# Substitutions in a nanobody directed at an HPA2-related acetyltransferase

The target is annotated as histone acetyltransferase HPA2 and related acetyltransferase, and the sequence here may be one domain of it.

Target: MSTYYFVAASERFLTHTDRLEEVFQERLYNYSRAGKPIDFWLVKNPKFLQLDTFQLMISAIPSPTASIISTDEKFIEFLKLRLEFVVKGTFESKNSNSHAILTSIE

Starting nanobody: EVQLVESGGGLVQPGGSLRLSCTASGMISDDDTMGWYRQAPGNQRELAATILNKRFKYYADSVKGRFTISRDKNTVYLQMNSLKPEDTAVYYCHLNPLDEGFEVGNYWGQGTQVTVSS

Backbone model:
């Protein structure tokens, strides 16, 4: 069982905001200097948001959705504060199913 | 199991260009991150460029404006222009899958040598 943290919004918002690009550039720069492996991903229309537990959360988000997913809770908290119009959540997954649920709807 | 096959390295003069390519064999997703690291003799391996979800591109300051990363399905490319002697390194293709069962950075190519010299 692994815990993922995420923010979600419309795909249009997440892919057209300079604020996310600035955050990613700074974060990746710091990871590179520290030798830290990348532990976050941008996922368009993630399968896990289709679960019943998230339906109310995403009901006000224009389709298609997108999410930034990480194992780093502090990074996701930072994203929630830095980005407007995103929602924040937590997802727990069994190790054997994580890829099939975390990835984009085909 | 994913395997990464790199090509495009070589010897060039300063100011020259090279294009690296790397193809992932096996099942990968657009959500997986691909990129290029490099390691010069005596230095730690450093991130040169990466592309997240085939869209967000990062470049190290030392290569920004000269290198261009792109991805088409399972293949990532690194176009290297205006090469300098300090770009001399072994360049490694990297795949960072979105999956809790993988260690971060657990898929690497064997590396391709890029040498920039008169």
């Amino acid at each position: 069982m692994s815990t993922y943290y995420f923010v979600a919004a419309s795909e249009r918002f997440l892919t057209h905001t300079d604020r996310l690009e600035e955050v990613f550039q700074e974060r990746l720069y710091n990871y590179s200097r520290a030798g830290k492996p990348i532990d976050f991903w941008l996922v368009k229309n993630p399968k896990f948001l289709q679960l019943d537990t998230f339906q109310l959360m995403i009901s006000a988000i224009p389709s298609p959705t997108a999410s930034i997913i990480s194992t780093d809770e502090k990074f996701i908290e930072f994203l929630k504060l830095r980005l407007e119009f995103v929602v924040k959540g937590t997802f727990e997954s069994k190790n054997s199913n994580s890829h099939a649920i975390l990835t984009s709807i085909e | 199991e994913v395997q990464l096959v790199e090509s495009g390295g070589g010897l060039v003069q300063p100011g020259g260009s090279l294009r690296l390519s790397c193809t992932a064999s096996g099942m990968i997703s657009d959500d997986d991150t691909m990129g290029w690291y490099r390691q010069a003799p005596g230095n730690q391996r450093e991130l040169a460029a990466t592309i997240l979800n085939k869209r967000f591109k990062y470049y190290a300051d030392s290569v920004k404006g000269r290198f261009t990363i792109s991805r088409d399905k399972n293949t990532v490319y690194l176009q290297m222009n205006s090469l300098k002697p300090e770009d001399t390194a072994v360049y490694y293709c990297h795949l960072n899958p979105l999956d809790e069962g993988f260690e971060v950075g657990n898929y690497w190519g064997q590396g391709t040598q890029v040498t920039v010299s008169s």

All structures and binding effects are computed rather than measured. Numbering runs sequentially along each chain, not by an antibody scheme, and residues belong to the nanobody unless labelled as the target's.

The site combines a helical face with an exposed strand. In CDR2, Leu52, Phe56 and Tyr58 cover a largely nonpolar surface that includes target Leu20, Phe24, Leu28 and Tyr29. Asn53 and CDR3's Asn96 hydrogen-bond to the backbone between target Ile38 and Leu42, while CDR1's Asp31 rests on target Val43. Each mutant is built on the running best, and its substitutions are kept only if predicted binding improves.

1. The first mutant has asparagine in place of Asp31 and serine in place of both Pro97 and Gly101. Asp31 hydrogen-bonds to target Ser104; the two CDR3 residues make little contact. This mutant is predicted to bind more tightly and becomes the running best. The nanobody shifts: Asn31 bonds to the backbone of target Lys44, Ser101 meets target Asn95, and Glu100 forms a salt bridge with target Lys47. These polar contacts probably help, though no single substitution can be credited.

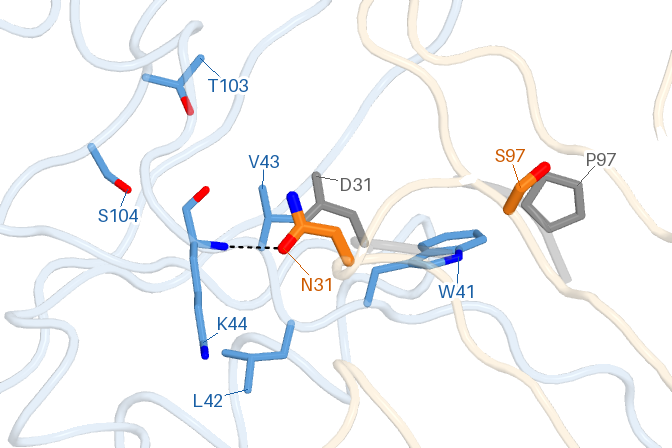
Asn31 and Ser97 with target Trp41, Lys44 and Ser104, old side chains in gray, new ones in orange and target residues in blue. The close-ups each come from a single predicted structure, whose polar contacts are dashed; the text follows the consensus of the predictions, so the two can differ.

2. Proline goes in place of Leu98, which lies on target Trp41, and tyrosine in place of Glu100, the partner of target Lys47. Following these substitutions, predicted binding is essentially unaltered. In a shifted pose, Pro98 touches target Tyr4, Trp41, Ile101 and Leu102, while Tyr100 finds no lasting partner. The wider packing may offset the lost salt bridge, or the bridge may matter little.

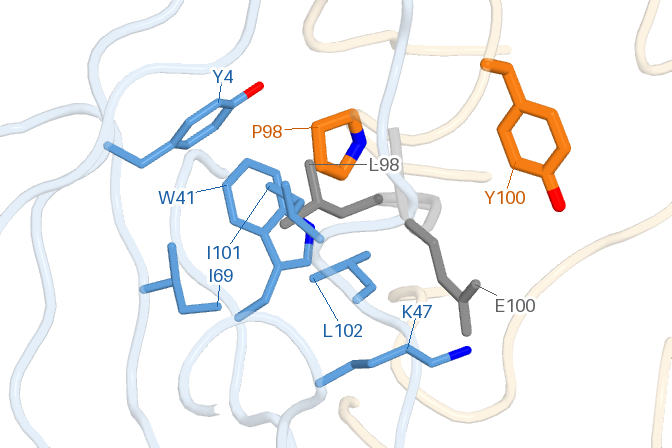
The Pro98 and Tyr100 substitutions with target Tyr4, Trp41 and Lys47.

3. Tyrosine goes in place of both Asn31 and Asn53, which bond to the backbone of target Lys44 and Leu42, respectively. With this pair, the modelled association deteriorates. Both rings pack against the target, but both hydrogen bonds disappear, suggesting that bulk is a poor exchange for short polar side chains along this strand.

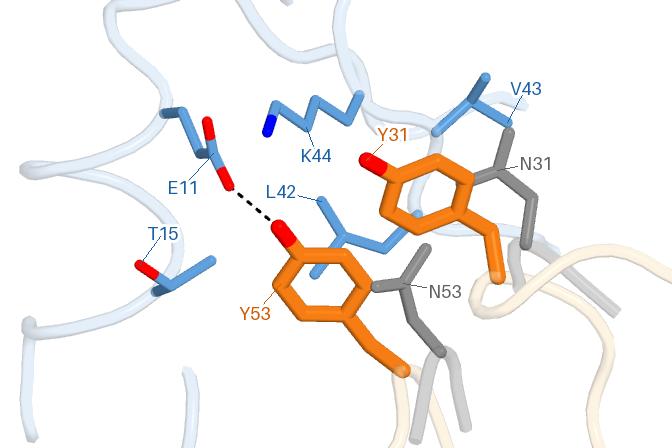
The Tyr31 and Tyr53 substitutions with target Thr15, Leu42 and Lys44.

4. This mutant has serine in place of Thr50, isoleucine in place of Leu52 and asparagine in place of Ser97. Only Leu52 makes substantial contact, with target Phe24 and Phe40. When these enter the running best, predicted binding holds steady. Ile52 adds target Leu28, but Asn96 loses its backbone bond to target Trp41, so gains and losses may cancel.

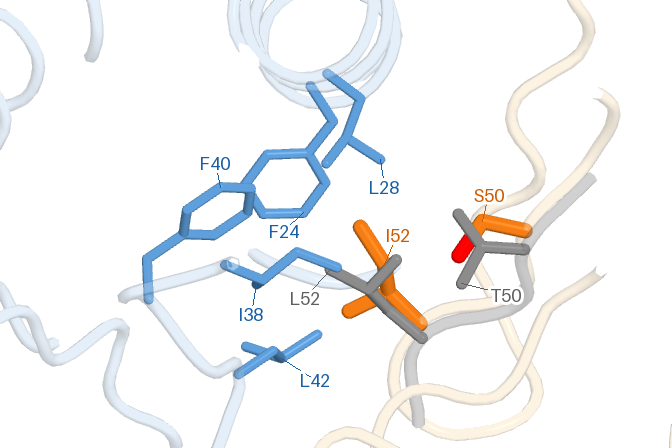
The Ser50 and Ile52 substitutions with target Phe24, Leu28 and Phe40.

5. Isoleucine in place of Leu52 returns, now with asparagine in place of Thr33, a CDR1 residue that grazes target Ile38 and Trp41. The mutant is expected to bind more tightly and becomes the running best. Asn33 bonds to the backbone of target Phe40, and Thr50 settles against target Leu28 and Ile38. Since Ile52 makes only light contact here and appeared in a neutral mutant, the new backbone bond is the likelier, though unproven, cause.

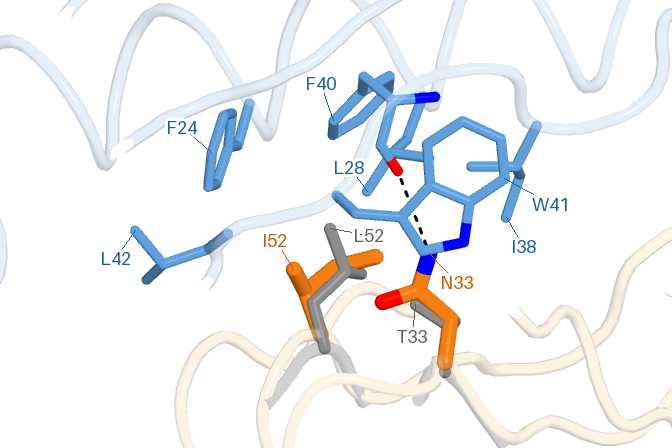
The Asn33 and Ile52 substitutions with target Leu28, Ile38 and Phe40.

6. Aspartate goes in place of Asn31, tyrosine in place of Asn33 and isoleucine in place of Asn96. All three asparagines bond to the target's backbone. Following these changes, computed binding is greatly reduced. Positions 31 and 33 keep their bonds, but the nanobody moves and Ile96 touches only target Ala100. Losing Asn96's bonds to target Ile38 and Trp41 is a plausible cause.

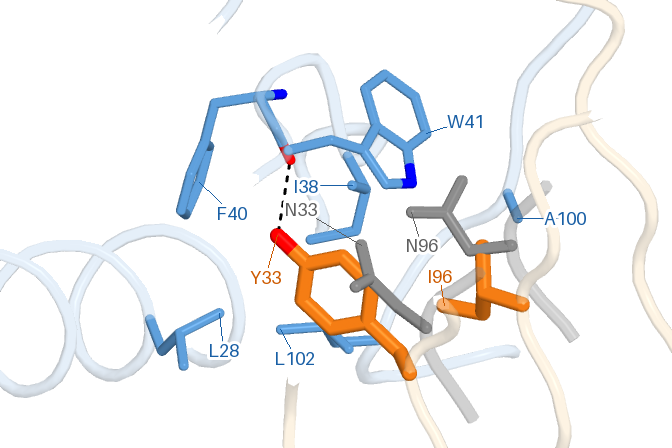
The Tyr33 and Ile96 substitutions with target Ile38, Trp41 and Ala100.

7. Arginine goes in place of Asn31, which contacts target Val43 and Lys44, and glutamine in place of Leu98, which contacts target Trp41 and Ile69. With these, the predicted association deteriorates sharply. Arg31 leaves the strand for target Glu106, and Gln98 retains only target Trp41. The lost backbone bond and a polar group on a nonpolar patch may both contribute.

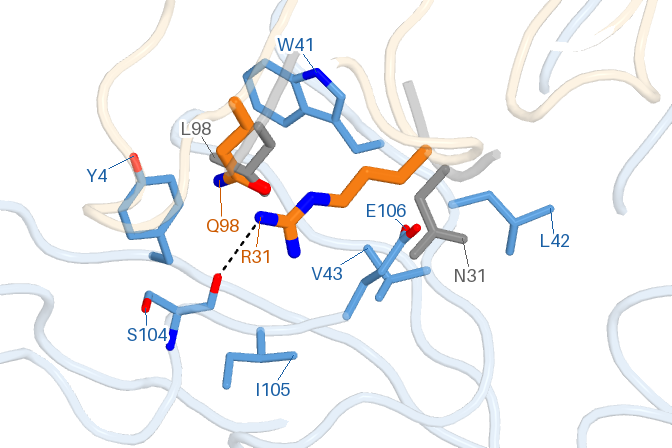
The Arg31 and Gln98 substitutions with target Trp41, Val43 and Glu106.

8. This mutant carries serine in place of Asn33, threonine in place of Asn53 and arginine in place of Glu100, residues that contact target Phe40, Leu42 and Lys47, respectively. When they are introduced, predicted binding declines steeply. Thr53 preserves its backbone bond and Arg100 moves to target Ile105. Ser33 has no stable contact, perhaps because it is too short to reach the strand.

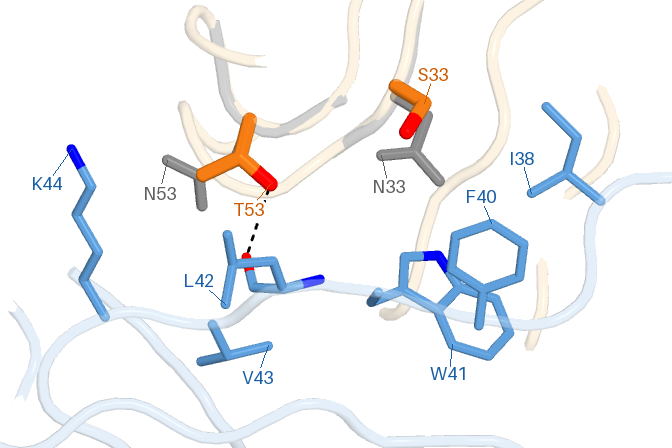
The Ser33 and Thr53 substitutions with target Phe40, Leu42 and Lys44.

9. Aspartate goes in place of Asn31 and serine in place of Asn53, both along the strand, with tyrosine in place of Phe102, which sits among target Tyr4, Phe48, Phe91 and Ser93. The mutant is predicted to bind more tightly and becomes the running best. Asp31 and Ser53 keep the backbone bonds, and Asp31 adds a salt bridge to target Lys44. Tyr102 retains the aromatic packing while its hydroxyl reaches the backbone of target Lys47 and Phe48. The gain plausibly comes from adding polar contacts to an existing fit.

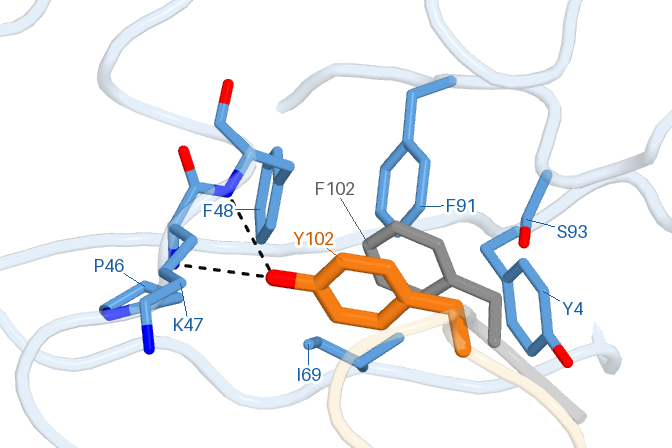
The Tyr102 substitution with target Tyr4, Lys47, Phe48 and Phe91.

10. Tyrosine goes in place of Asp31, leucine in place of Phe56 and arginine in place of Asn96. Asp31 and Asn96 hold the target's backbone, while Phe56 covers target Leu20, Glu21, Phe24 and Leu42. Following these substitutions, predicted binding is much reduced. Tyr31 loses target Lys44, Leu56 keeps only target Phe24, and Arg96 no longer packs against target Trp41. The damage is probably shared.

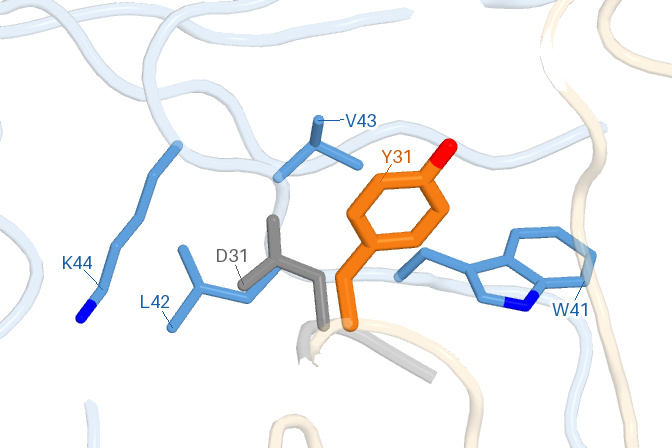
The Tyr31 substitution with target Leu42, Val43 and Lys44.

11. Aspartate goes in place of Phe56 on the helical face, with threonine in place of Asn96 and methionine in place of Leu98, both beside target Trp41. With these, the modelled association deteriorates markedly. Met98 keeps leucine's contacts and Thr96 keeps two hydrogen bonds, but Asp56 touches only target Phe24. Exchanging a broad ring for a small charged group on a nonpolar surface seems the likeliest cost.

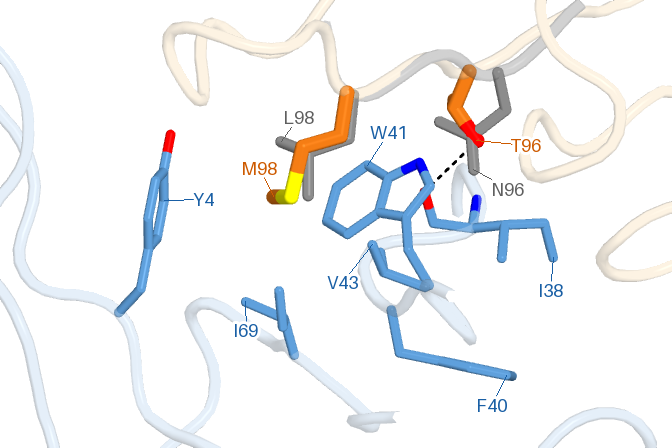
The Thr96 and Met98 substitutions with target Ile38, Trp41 and Ile69.

12. This mutant has arginine in place of Tyr58, methionine in place of Ser97 and methionine in place of Tyr102. Tyr58 lies on target Leu28 and Tyr29, Ser97 is peripheral, and Tyr102 occupies the target's aromatic cluster. When these are introduced, computed binding declines greatly. Arg58 keeps both neighbours, but the pose changes and Met102 merely brushes the surface, suggesting that the cluster needs a ring.

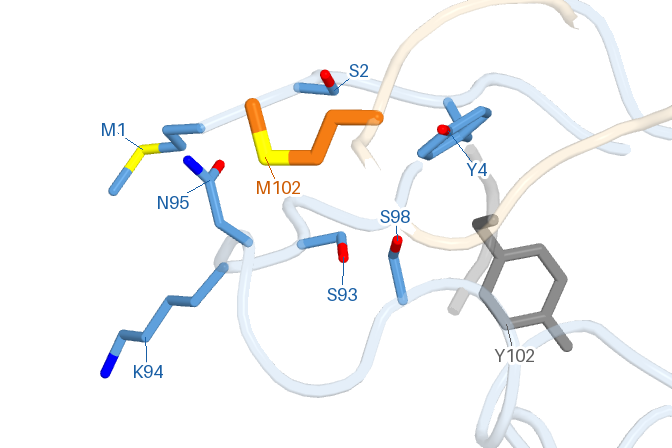
The Met102 substitution with target Tyr4, Ser93 and Asn95, the previous nanobody overlaid on the new pose.

13. Proline goes in place of Ile52, which touches target Leu28, Ile38 and Phe40. It accompanies arginine in place of Tyr58, on the helix, and phenylalanine in place of Tyr102, in the cluster. The mutant is expected to bind far less tightly. No reliable pose emerges, so contacts cannot explain the result. Phe102 served in earlier designs, which casts more suspicion on the CDR2 changes.

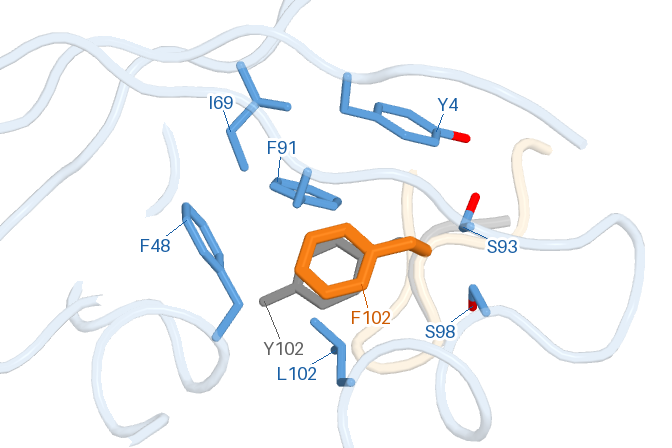
The Phe102 substitution with target Tyr4, Phe48 and Phe91.

14. Threonine goes in place of Asp31 and lysine in place of Ser53, both bonded to the strand, with methionine in place of Phe56 on the helical face. Following these changes, predicted binding is sharply reduced. Thr31 and Lys53 make neither backbone bond, and Met56 loses target Leu42. A loosened grip on the strand is the likely explanation.

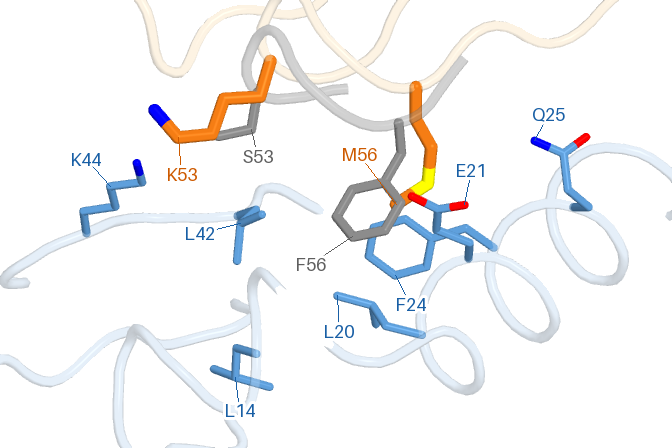
The Lys53 and Met56 substitutions with target Phe24, Leu42 and Lys44.

15. This mutant carries glycine in place of Asp31, the partner of target Lys44, with proline in place of Ile52 and threonine in place of Tyr58, both on target Leu28. With these, the computed association deteriorates severely. Gly31 and Thr58 scarcely reach the target, Pro52 keeps only target Leu28, and Ser53 loses its bond. Strand and helix both appear less well held.

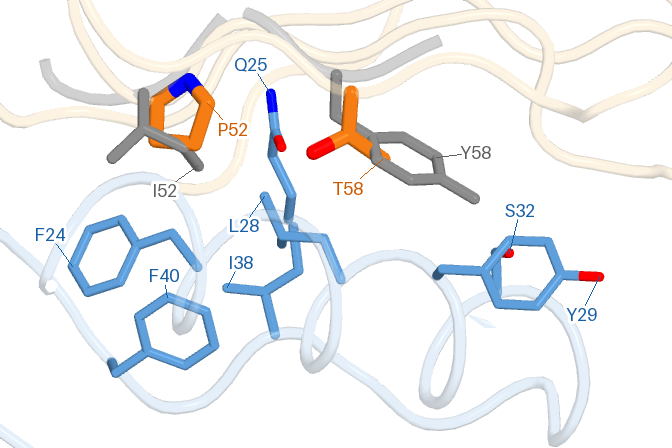
The Pro52 and Thr58 substitutions with target Leu28, Tyr29 and Phe40.

16. Valine goes in place of Leu98, threonine in place of Glu100 and aspartate in place of Ser101. Leu98 touches target Tyr4, Trp41 and Ile69, Glu100 pairs with target Lys47, and Ser101 skims target Ser93. When these are introduced, predicted binding holds steady. Val98 stays on target Trp41, while the salt bridges to target Lys44 and Lys47 both vanish. Neither bridge therefore seems essential.

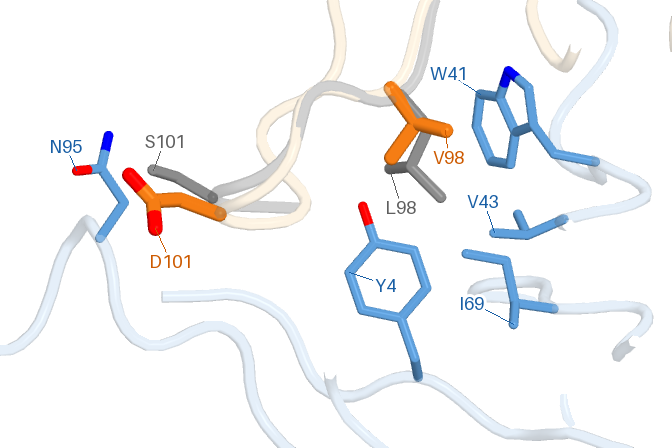
The Val98 and Asp101 substitutions with target Trp41, Ile69 and Asn95.

17. Proline goes in place of Tyr58, on target Leu28 and Tyr29, asparagine in place of Leu98, on the target Trp41 patch, and lysine in place of the peripheral Ser101. The mutant is predicted to bind much less tightly. The nanobody shifts, Pro58 loses target Tyr29, Asn98 keeps only target Trp41, and Lys101 lacks a partner. Disrupting two nonpolar patches together may account for this.

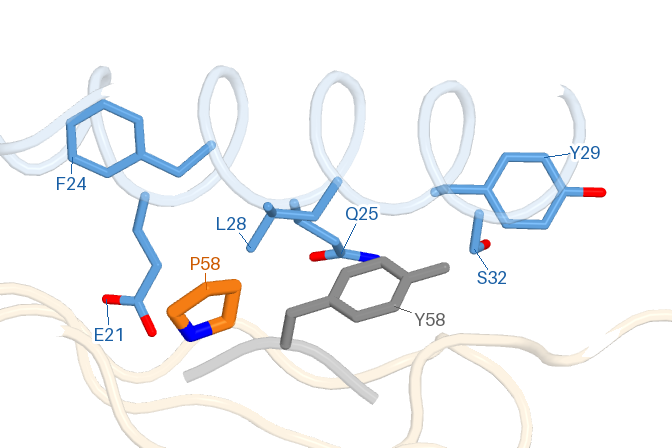
The Pro58 substitution with target Phe24, Gln25, Leu28 and Tyr29.

18. Glycine goes in place of Asn33, bonded to target Phe40, and aspartate in place of Glu103, which grazes target Tyr4. Following these substitutions, modelled binding is greatly reduced. Asp103 remains marginal and Gly33 makes no lasting contact. As in mutant 8, losing the backbone bond at position 33 is the probable cause, and glycine may also loosen the loop.

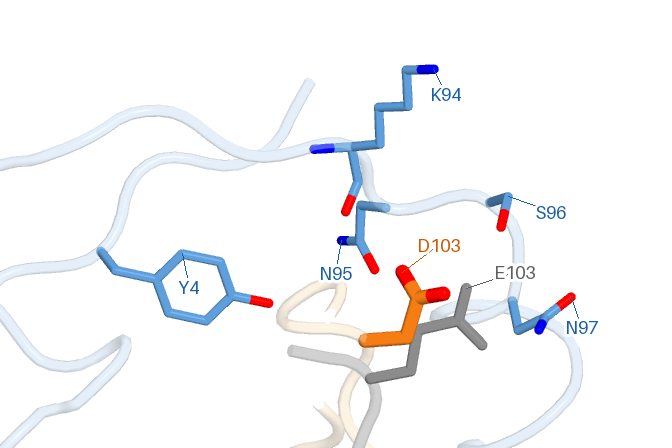
The Asp103 substitution with target Tyr4 and Asn95.

19. Proline goes in place of Ile52, on target Leu28, Ile38 and Phe40, and alanine in place of Ser53, bonded to target Leu42. With this pair, the predicted association deteriorates. Pro52 gives up nearly all its packing, and Ala53 still touches target Leu42 but has no hydroxyl for the bond. Either loss could be responsible.

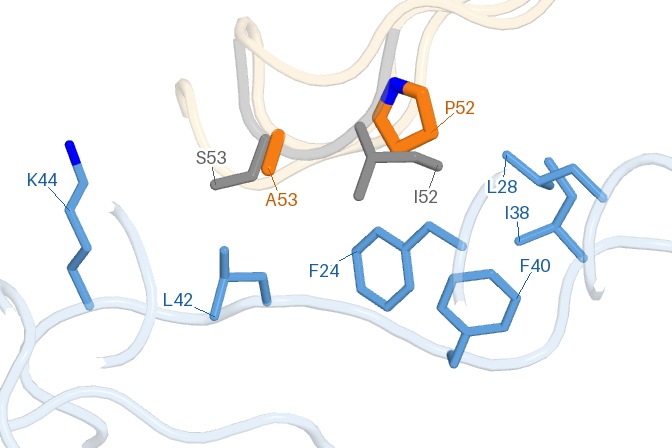
The Pro52 and Ala53 substitutions with target Leu28, Phe40 and Leu42.

The best design overall is mutant 9, predicted to bind far better than the starting nanobody. It carries Asn33, Ile52, Ser53, Ser97, Ser101 and Tyr102, with position 31 back at its original aspartate.

Final nanobody: EVQLVESGGGLVQPGGSLRLSCTASGMISDDDNMGWYRQAPGNQRELAATIISKRFKYYADSVKGRFTISRDKNTVYLQMNSLKPEDTAVYYCHLNSLDESYEVGNYWGQGTQVTVSS

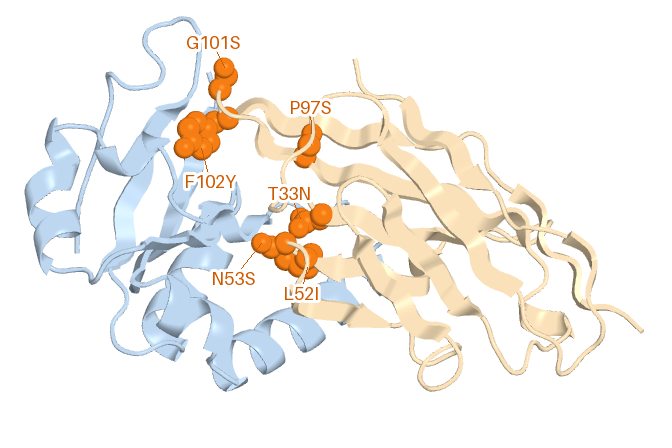
The final complex, with the target pale blue, the nanobody pale orange and the side chains that differ from the start as orange spheres.

The predictions favor a binder that hydrogen-bonds to the backbone from target Ile38 to Lys44 through compact polar side chains: aspartate or asparagine at 31, asparagine at 33 and 96, and serine or asparagine at 53. Around these they favor nonpolar packing, with isoleucine or leucine at 52, Phe56 and Tyr58 on the helical face, and a nonpolar residue at 98 against target Trp41. Position 102 is best served by an aromatic ring among target Tyr4, Phe48 and Phe91, where tyrosine can also bond to the backbone. Positions 100 and 101 appear more permissive.

The predictions disfavor bulky residues at 31 and 53, glycine or serine at 33, a nonpolar residue at 96, proline at 52, polar amides at 98, and removal of the rings at 56, 58 and 102. Because every mutant combines substitutions, these preferences are inferences, firmest where several mutants agree.